# Fitting a minibinder to a phosphorylase surface

A helical tyrosine, with an isoleucine and several charged side chains nearby, marks this site on the target, a probable S-methyl-5'-thioinosine phosphorylase from Archaea.

Target sequence: MDAEIAVIGGVGFTLEGIADEVDTAYGPVPAFRSGIKSQRLAFIPRHGTGHLPPHKVDYRAIISAAKKIGAQWVISVNSVGAMASQPVGSFFFPYDFVEFTKCRSNTFYEDRAVHIDLSEAYCPHLRGHLLAAAKSLDLETSEGVYVCAEGPHLETPGQIRMMRQFGDVVGMTGYPEVALAREAELCYASICIITNPAAGMGESESLSASDIPEQVKKCHQDVREIIYQAALKLDEKRSCHCRESLSKAAL

The binder has 69 residues and meets the site with its second and third helices.

Starting sequence: MTEAERLGEELVAELRRVVERGEDAEIARFLIESFRNHVEGSPTERQRRKRVRASVELMAAFLALVAAR

Every structure and outcome here is a computed prediction, with no experimental test behind it. Each mutant is built on the running best, initially the starting design, and compared with it. Substituted residues always belong to the binder.

## Glu26Tyr/Lys50Trp

Glu26, in helix 2, forms a salt bridge with target Arg224, and Lys50, in helix 3, forms one with target Asp138. Does this mutant raise, lower or preserve binding?

Prediction: It lowers it sharply, so the starting design stays. Tyr26 lies against target Glu16 and Gly17, and Trp50 against target Asp138. Aromatic packing apparently cannot replace what the charged pair provides.

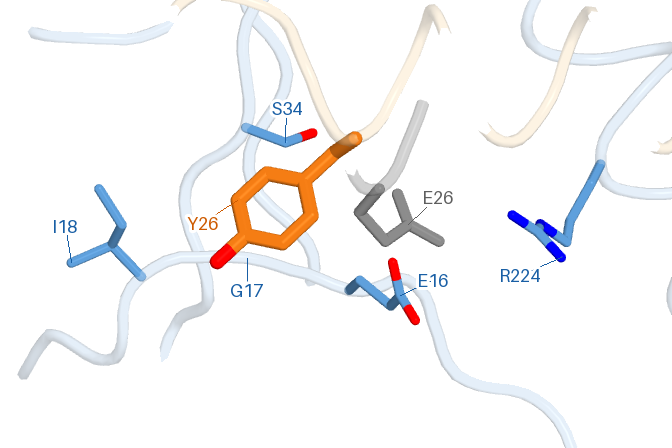
Glu26Tyr, with the old side chain gray, the new one orange, and target residues including Glu16, Gly17 and Arg224 blue. These views use one predicted model apiece and draw its polar contacts as dashes; the discussion ignores those that don't recur across predictions.

## Ser34Arg/Leu65Glu

Ser34, in helix 2, hydrogen-bonds to target Gln221, while Leu65, in helix 3, touches target Ile36. Do these substitutions improve complementarity?

Prediction: No, binding worsens greatly, and both are discarded. No reliable bound arrangement emerges. Arginine may be too bulky for the serine's place, though either substitution could be responsible.

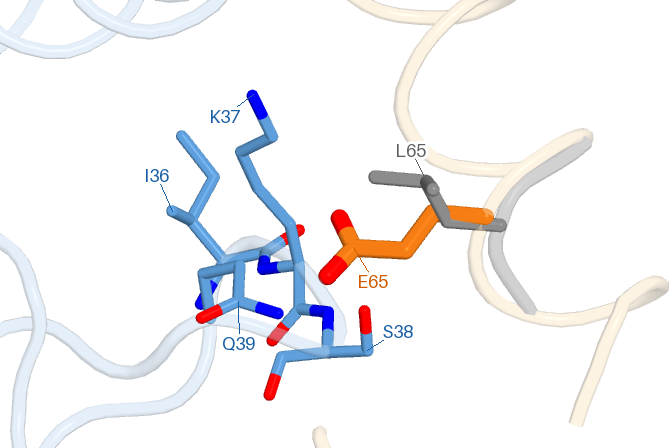
Leu65Glu, laid onto the earlier pose, near target Ile36, Lys37 and Ser38.

## Ile27Glu/His38Ala/Glu57Asp

In helix 2, Ile27 rests on target Gly35 and Ile36, and His38 hydrogen-bonds to target Glu225. Glu57, in helix 3, makes no lasting contact. Which direction does binding move?

Prediction: Upward, and this mutant becomes the running best. Glu27 still touches target Ile36 and adds hydrogen bonds to target Ser38 and Tyr228, while Ala38 and Asp57 have no steady partners. The binder shifts, bringing its Glu26 and Phe30 against target Ile36. A carboxylate suits two neighboring hydroxyls, which may explain the gain, but no substitution is tested alone.

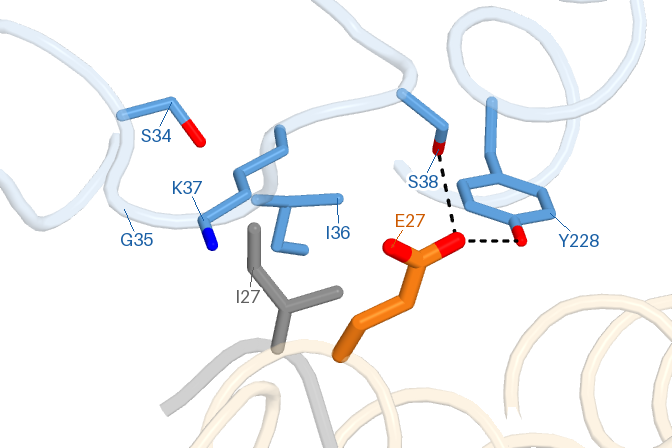
Ile27Glu with target Ile36, Ser38 and Tyr228.

## Ser34His/Lys50Leu

Ser34 now hydrogen-bonds to target Glu225. Lys50 pairs with target Asp138 and bonds to the backbone of target Lys135. Can you tell how binding shifts, if at all?

Prediction: It shifts downward, and the running best stands. The binder moves, with His34 retaining the Glu225 bond and Leu50 touching target Leu137 and Asp138. Leucine cannot make lysine's polar contacts, a plausible cost.

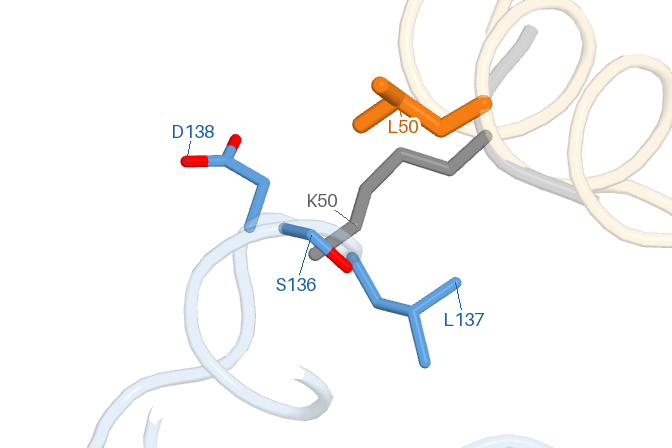
Lys50Leu, with the old binder laid onto the new pose, beside target Ser136, Leu137 and Asp138.

## Glu26Ile/Ser34Arg/Arg51Ile

Glu26 hydrogen-bonds to the backbone of target Gly35, and Ser34 to target Glu225. Arg51, in helix 3, forms salt bridges with target Asp222 and Glu225. How does this mutant bind compared with the running best?

Prediction: Far more weakly, so it is set aside. It cannot be placed convincingly, perhaps because the isoleucines remove polar links while arginine crowds position 34.

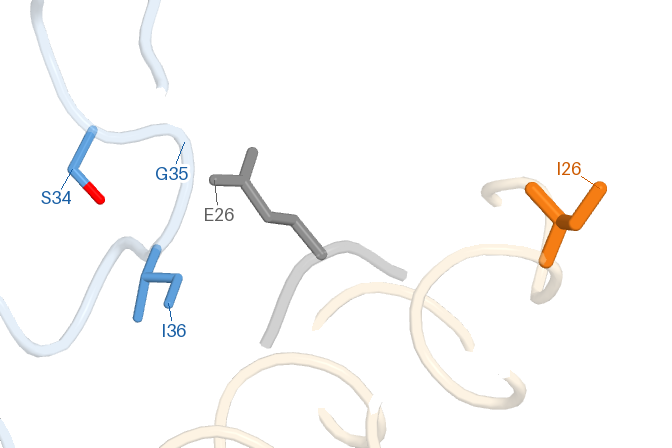
Glu26Ile, laid onto the earlier pose, near target Ser34, Gly35 and Ile36.

## Phe30Asn/Asn37Gln

In helix 2, Phe30 nestles among target Ile36, Arg224, Glu225 and Tyr228, and Asn37 touches target Gln221. Would you keep this mutant or drop it?

Prediction: Drop it; binding suffers badly. No dependable complex appears. Small, polar asparagine probably cannot fill the space the ring occupies.

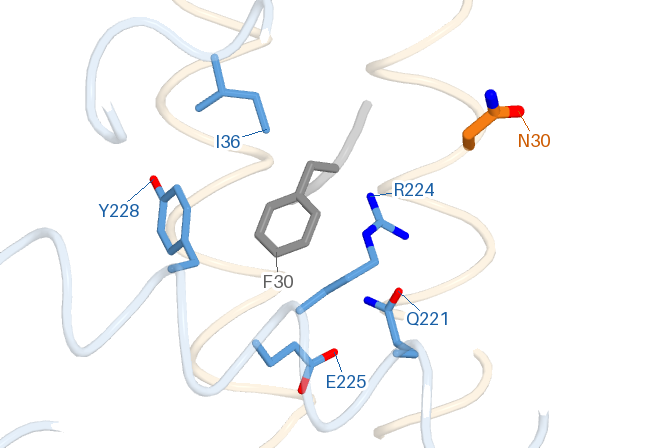
Phe30Asn, laid onto the earlier pose, among target Ile36, Arg224, Glu225 and Tyr228.

## Asn37Arg/Lys50His

Asn37 leans on target Gln221, and Lys50 reaches target Lys135, Ser136 and Asp138. Is binding raised, lowered or preserved?

Prediction: It is greatly lowered, and neither substitution is kept. The binder's placement becomes uncertain. Histidine may lack lysine's reach, and arginine may fit poorly beside Gln221.

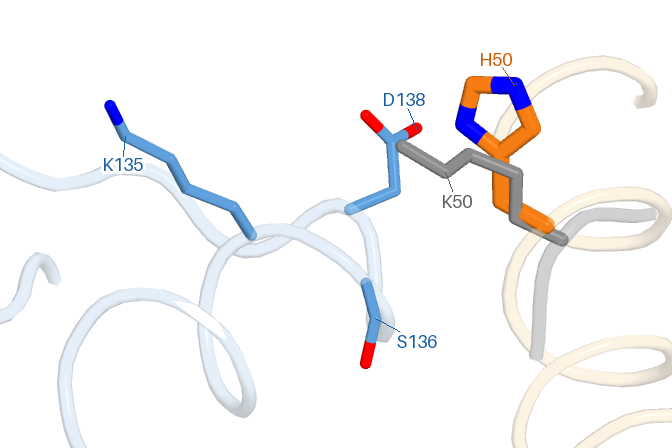
Lys50His with target Lys135, Ser136 and Asp138.

## Phe30Leu/Leu31Tyr

Phe30 and Leu31, neighbors in helix 2, both press against target Tyr228. Does moving the aromatic ring along by one position improve complementarity?

Prediction: No, binding becomes much worse, and the mutant is dropped. There is no trustworthy structure to inspect, but leucine may underfill the phenylalanine's space while tyrosine crowds the adjacent one.

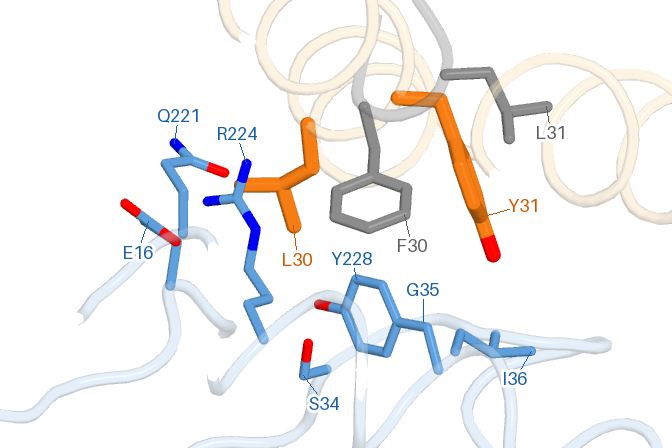
Phe30Leu/Leu31Tyr near target Ile36, Gln221, Arg224 and Tyr228.

## Glu27Ile/Leu58Pro

Glu27 hydrogen-bonds to target Ser38 and Tyr228. Leu58, in helix 3, lies against target Tyr228 and Gln229. Which way does binding move?

Prediction: Steeply downward, leaving the running best in place. The binder finds no clear seat. Restoring isoleucine forfeits the side-chain hydrogen bonds, and proline probably distorts helix 3.

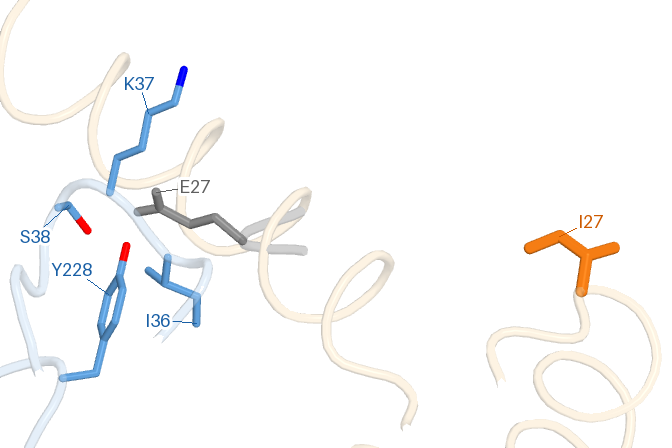
Glu27Ile, laid onto the earlier pose, beside target Ile36, Ser38 and Tyr228.

## Arg6Lys/Asp24Asn/Asn37Glu

Arg6, in helix 1, has no regular target partner. Loop residue Asp24 grazes target Lys37, and Asn37 meets target Gln221. Can you say how binding shifts, if at all?

Prediction: It shifts far downward, and all three are discarded. No well-defined complex is available to explain why. One possibility is repulsion between the new Glu37 and target Asp222 and Glu225.

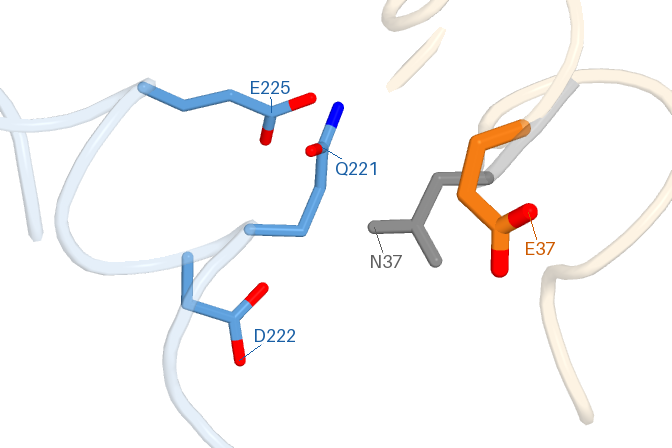
Asn37Glu with target Gln221, Asp222 and Glu225.

## Leu31Phe/Lys50Arg

Leu31 touches target Tyr228, while Lys50 engages target Asp138 and the Lys135 backbone. How does this mutant's binding compare with that of the running best?

Prediction: It is much weaker, so the pair is rejected. Phe31 makes no lasting contact, and binder Glu27 loses its hold on Tyr228. Arg50 keeps the backbone bond but not the salt bridge. The larger ring may disturb the fit around the tyrosine.

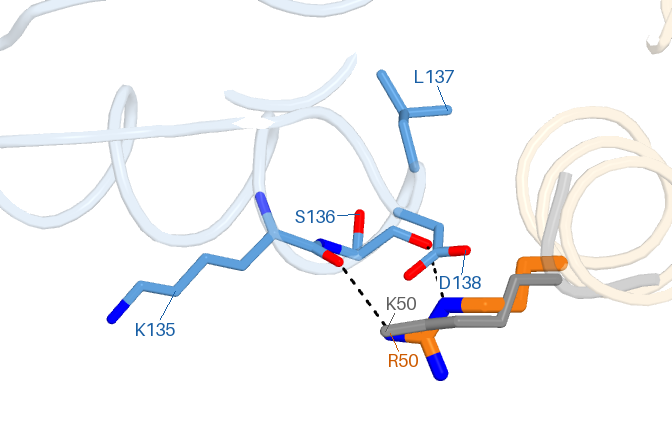
Lys50Arg with target Lys135, Ser136, Leu137 and Asp138.

## Arg46Asn/Leu58Arg

In helix 3, Arg46 forms a salt bridge with target Asp138, and Leu58 covers target Tyr228 and Gln229. Would you keep or drop this pair?

Prediction: Drop it; binding suffers severely. No credible pose remains, possibly because arginine forces a charge into a spot suited to nonpolar packing.

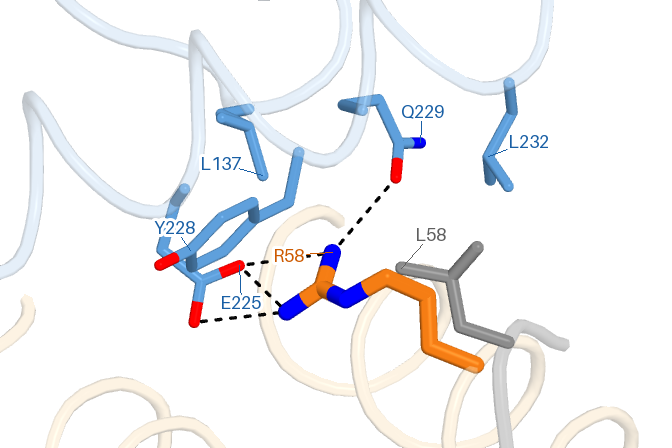
Leu58Arg near target Tyr228, Gln229 and Leu232.

## Phe30Asp/Asn37Arg

Phe30 sits between target Ile36 and the helix bearing Tyr228, and Asn37 contacts target Gln221. Does this pair raise, lower or preserve binding?

Prediction: It lowers it drastically and is not retained. The bound geometry is unresolved, but burying a carboxylate in place of a hydrophobic ring is likely to be costly.

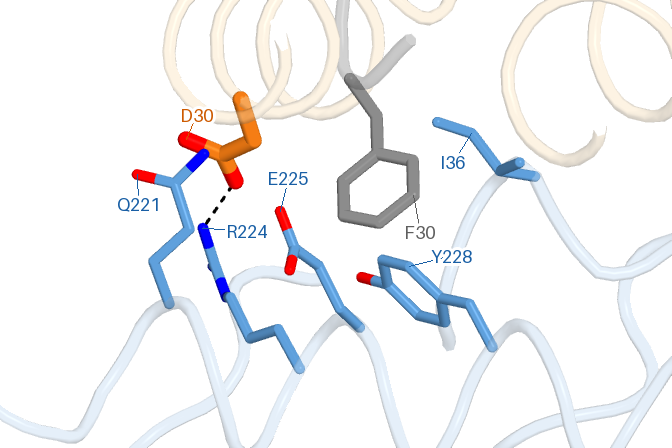
Phe30Asp among target Ile36, Arg224, Glu225 and Tyr228.

## Phe30Ile/Glu33Asn/Gln47Ser

Phe30 rests against target Tyr228 and its neighbors, and Glu33, a turn away, pairs with target Arg224. Gln47, in helix 3, hydrogen-bonds to target Asp138. Does complementarity improve?

Prediction: No, binding worsens greatly, and the running best stays. The mutant has no convincing placement. Isoleucine may imitate a flat ring poorly, and the shorter polar residues may miss their partners.

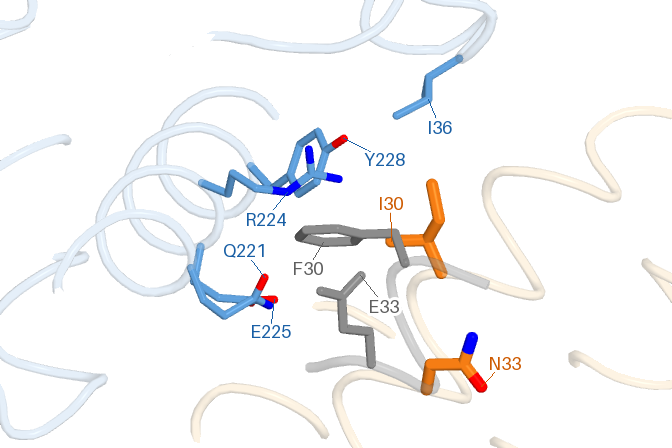
Phe30Ile/Glu33Asn with target Ile36, Gln221, Arg224 and Tyr228.

## Glu23Gln/Lys50Arg

Loop residue Glu23 brushes target Lys37. Lys50 holds target Asp138 and the Lys135 backbone. In which direction does binding go?

Prediction: Downward, so neither is carried forward. Gln23 has no steady partner, Arg50 merely rests on Asp138, and binder Glu27 loses contact with target Ile36. Positive charge alone seems insufficient at position 50.

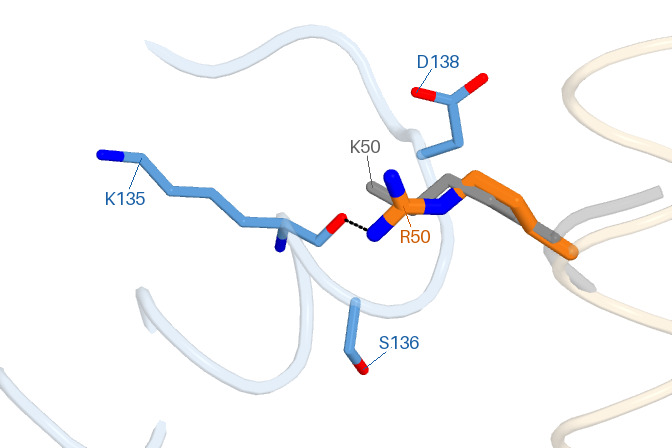
Lys50Arg beside target Lys135, Ser136 and Asp138.

## Arg53Glu/Leu65Asp

In the running best, neither Arg53 nor Leu65, both in helix 3, touches the target consistently. Can you tell whether binding shifts, and how?

Prediction: It shifts upward, making this the running best. Neither new residue gains a steady partner, so contacts do not explain the result. The added negative charge might act indirectly.

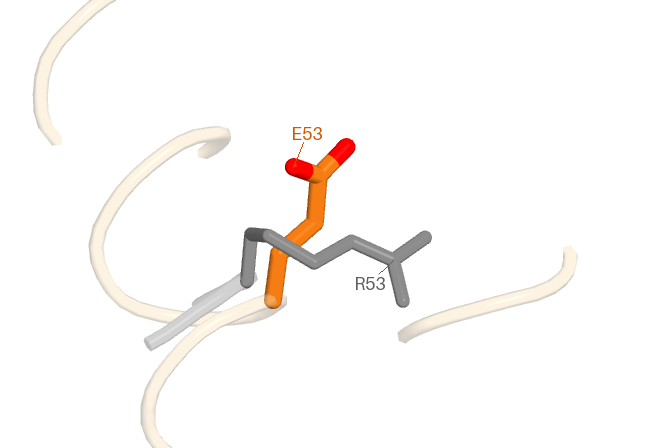
Arg53Glu, with no target residue close enough to be drawn.

## Leu15Ala/Arg46His

Leu15, in helix 1, makes no lasting target contact, while Arg46 forms a salt bridge with target Asp138. How does this mutant bind relative to the running best?

Prediction: More tightly, and both substitutions are kept. His46 only skims Asp138, and binder Lys50 also loses its salt bridge there, while the backbone of binder Gln47 gains a hydrogen bond to that aspartate. These salt bridges appear dispensable here, although the source of the gain is unclear.

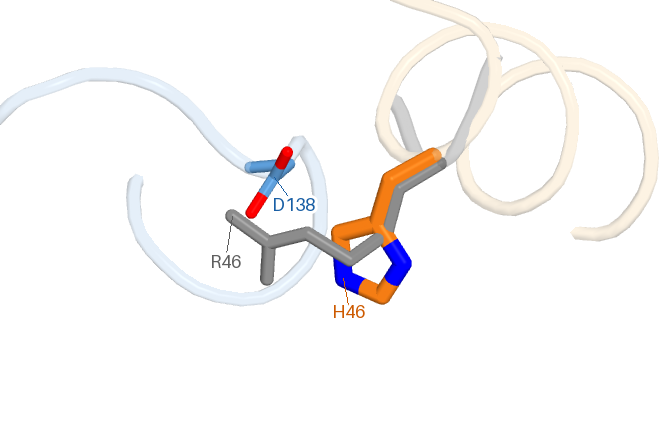
Arg46His beside target Asp138.

## The resulting design

The best design overall carries Leu15Ala/Ile27Glu/His38Ala/Arg46His/Arg53Glu/Glu57Asp/Leu65Asp. It is predicted to bind far better than the starting design, with a confidently modelled interface.

Final sequence: MTEAERLGEELVAEARRVVERGEDAEEARFLIESFRNAVEGSPTEHQRRKRVEASVDLMAAFLADVAAR

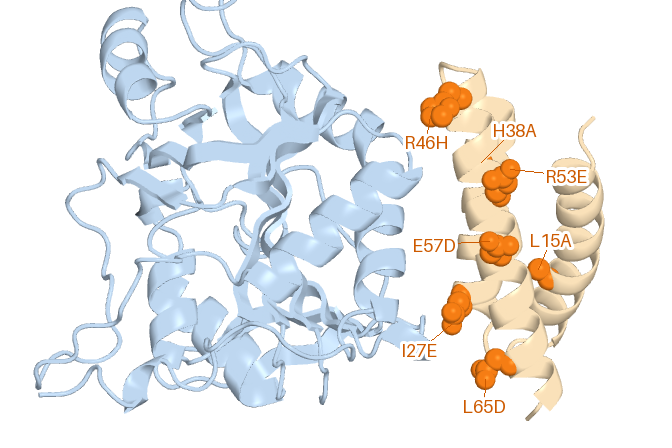
The final complex, with the target pale blue, the binder pale orange and side chains that differ from the start as orange spheres.

## What this target wants

The predictions favor a binder that surrounds target Tyr228 with phenylalanine at 30, leucines at 31 and 58, and a glutamate at 27 that also bonds to target Ser38. Around this core they favor matched charges, with binder Glu33 facing target Arg224 and binder Arg51 facing target Asp222 and Glu225. Binder Glu26, Gln47 and Lys50 add hydrogen bonds to the target's backbone, and compact, polar Ser34 and Asn37 fit beside target Gln221.

The predictions disfavor replacing binder Phe30 or Lys50, even conservatively, enlarging positions 31, 34 or 37, and putting proline or arginine at 58. Because every mutant combines substitutions, these preferences for individual positions remain inferences.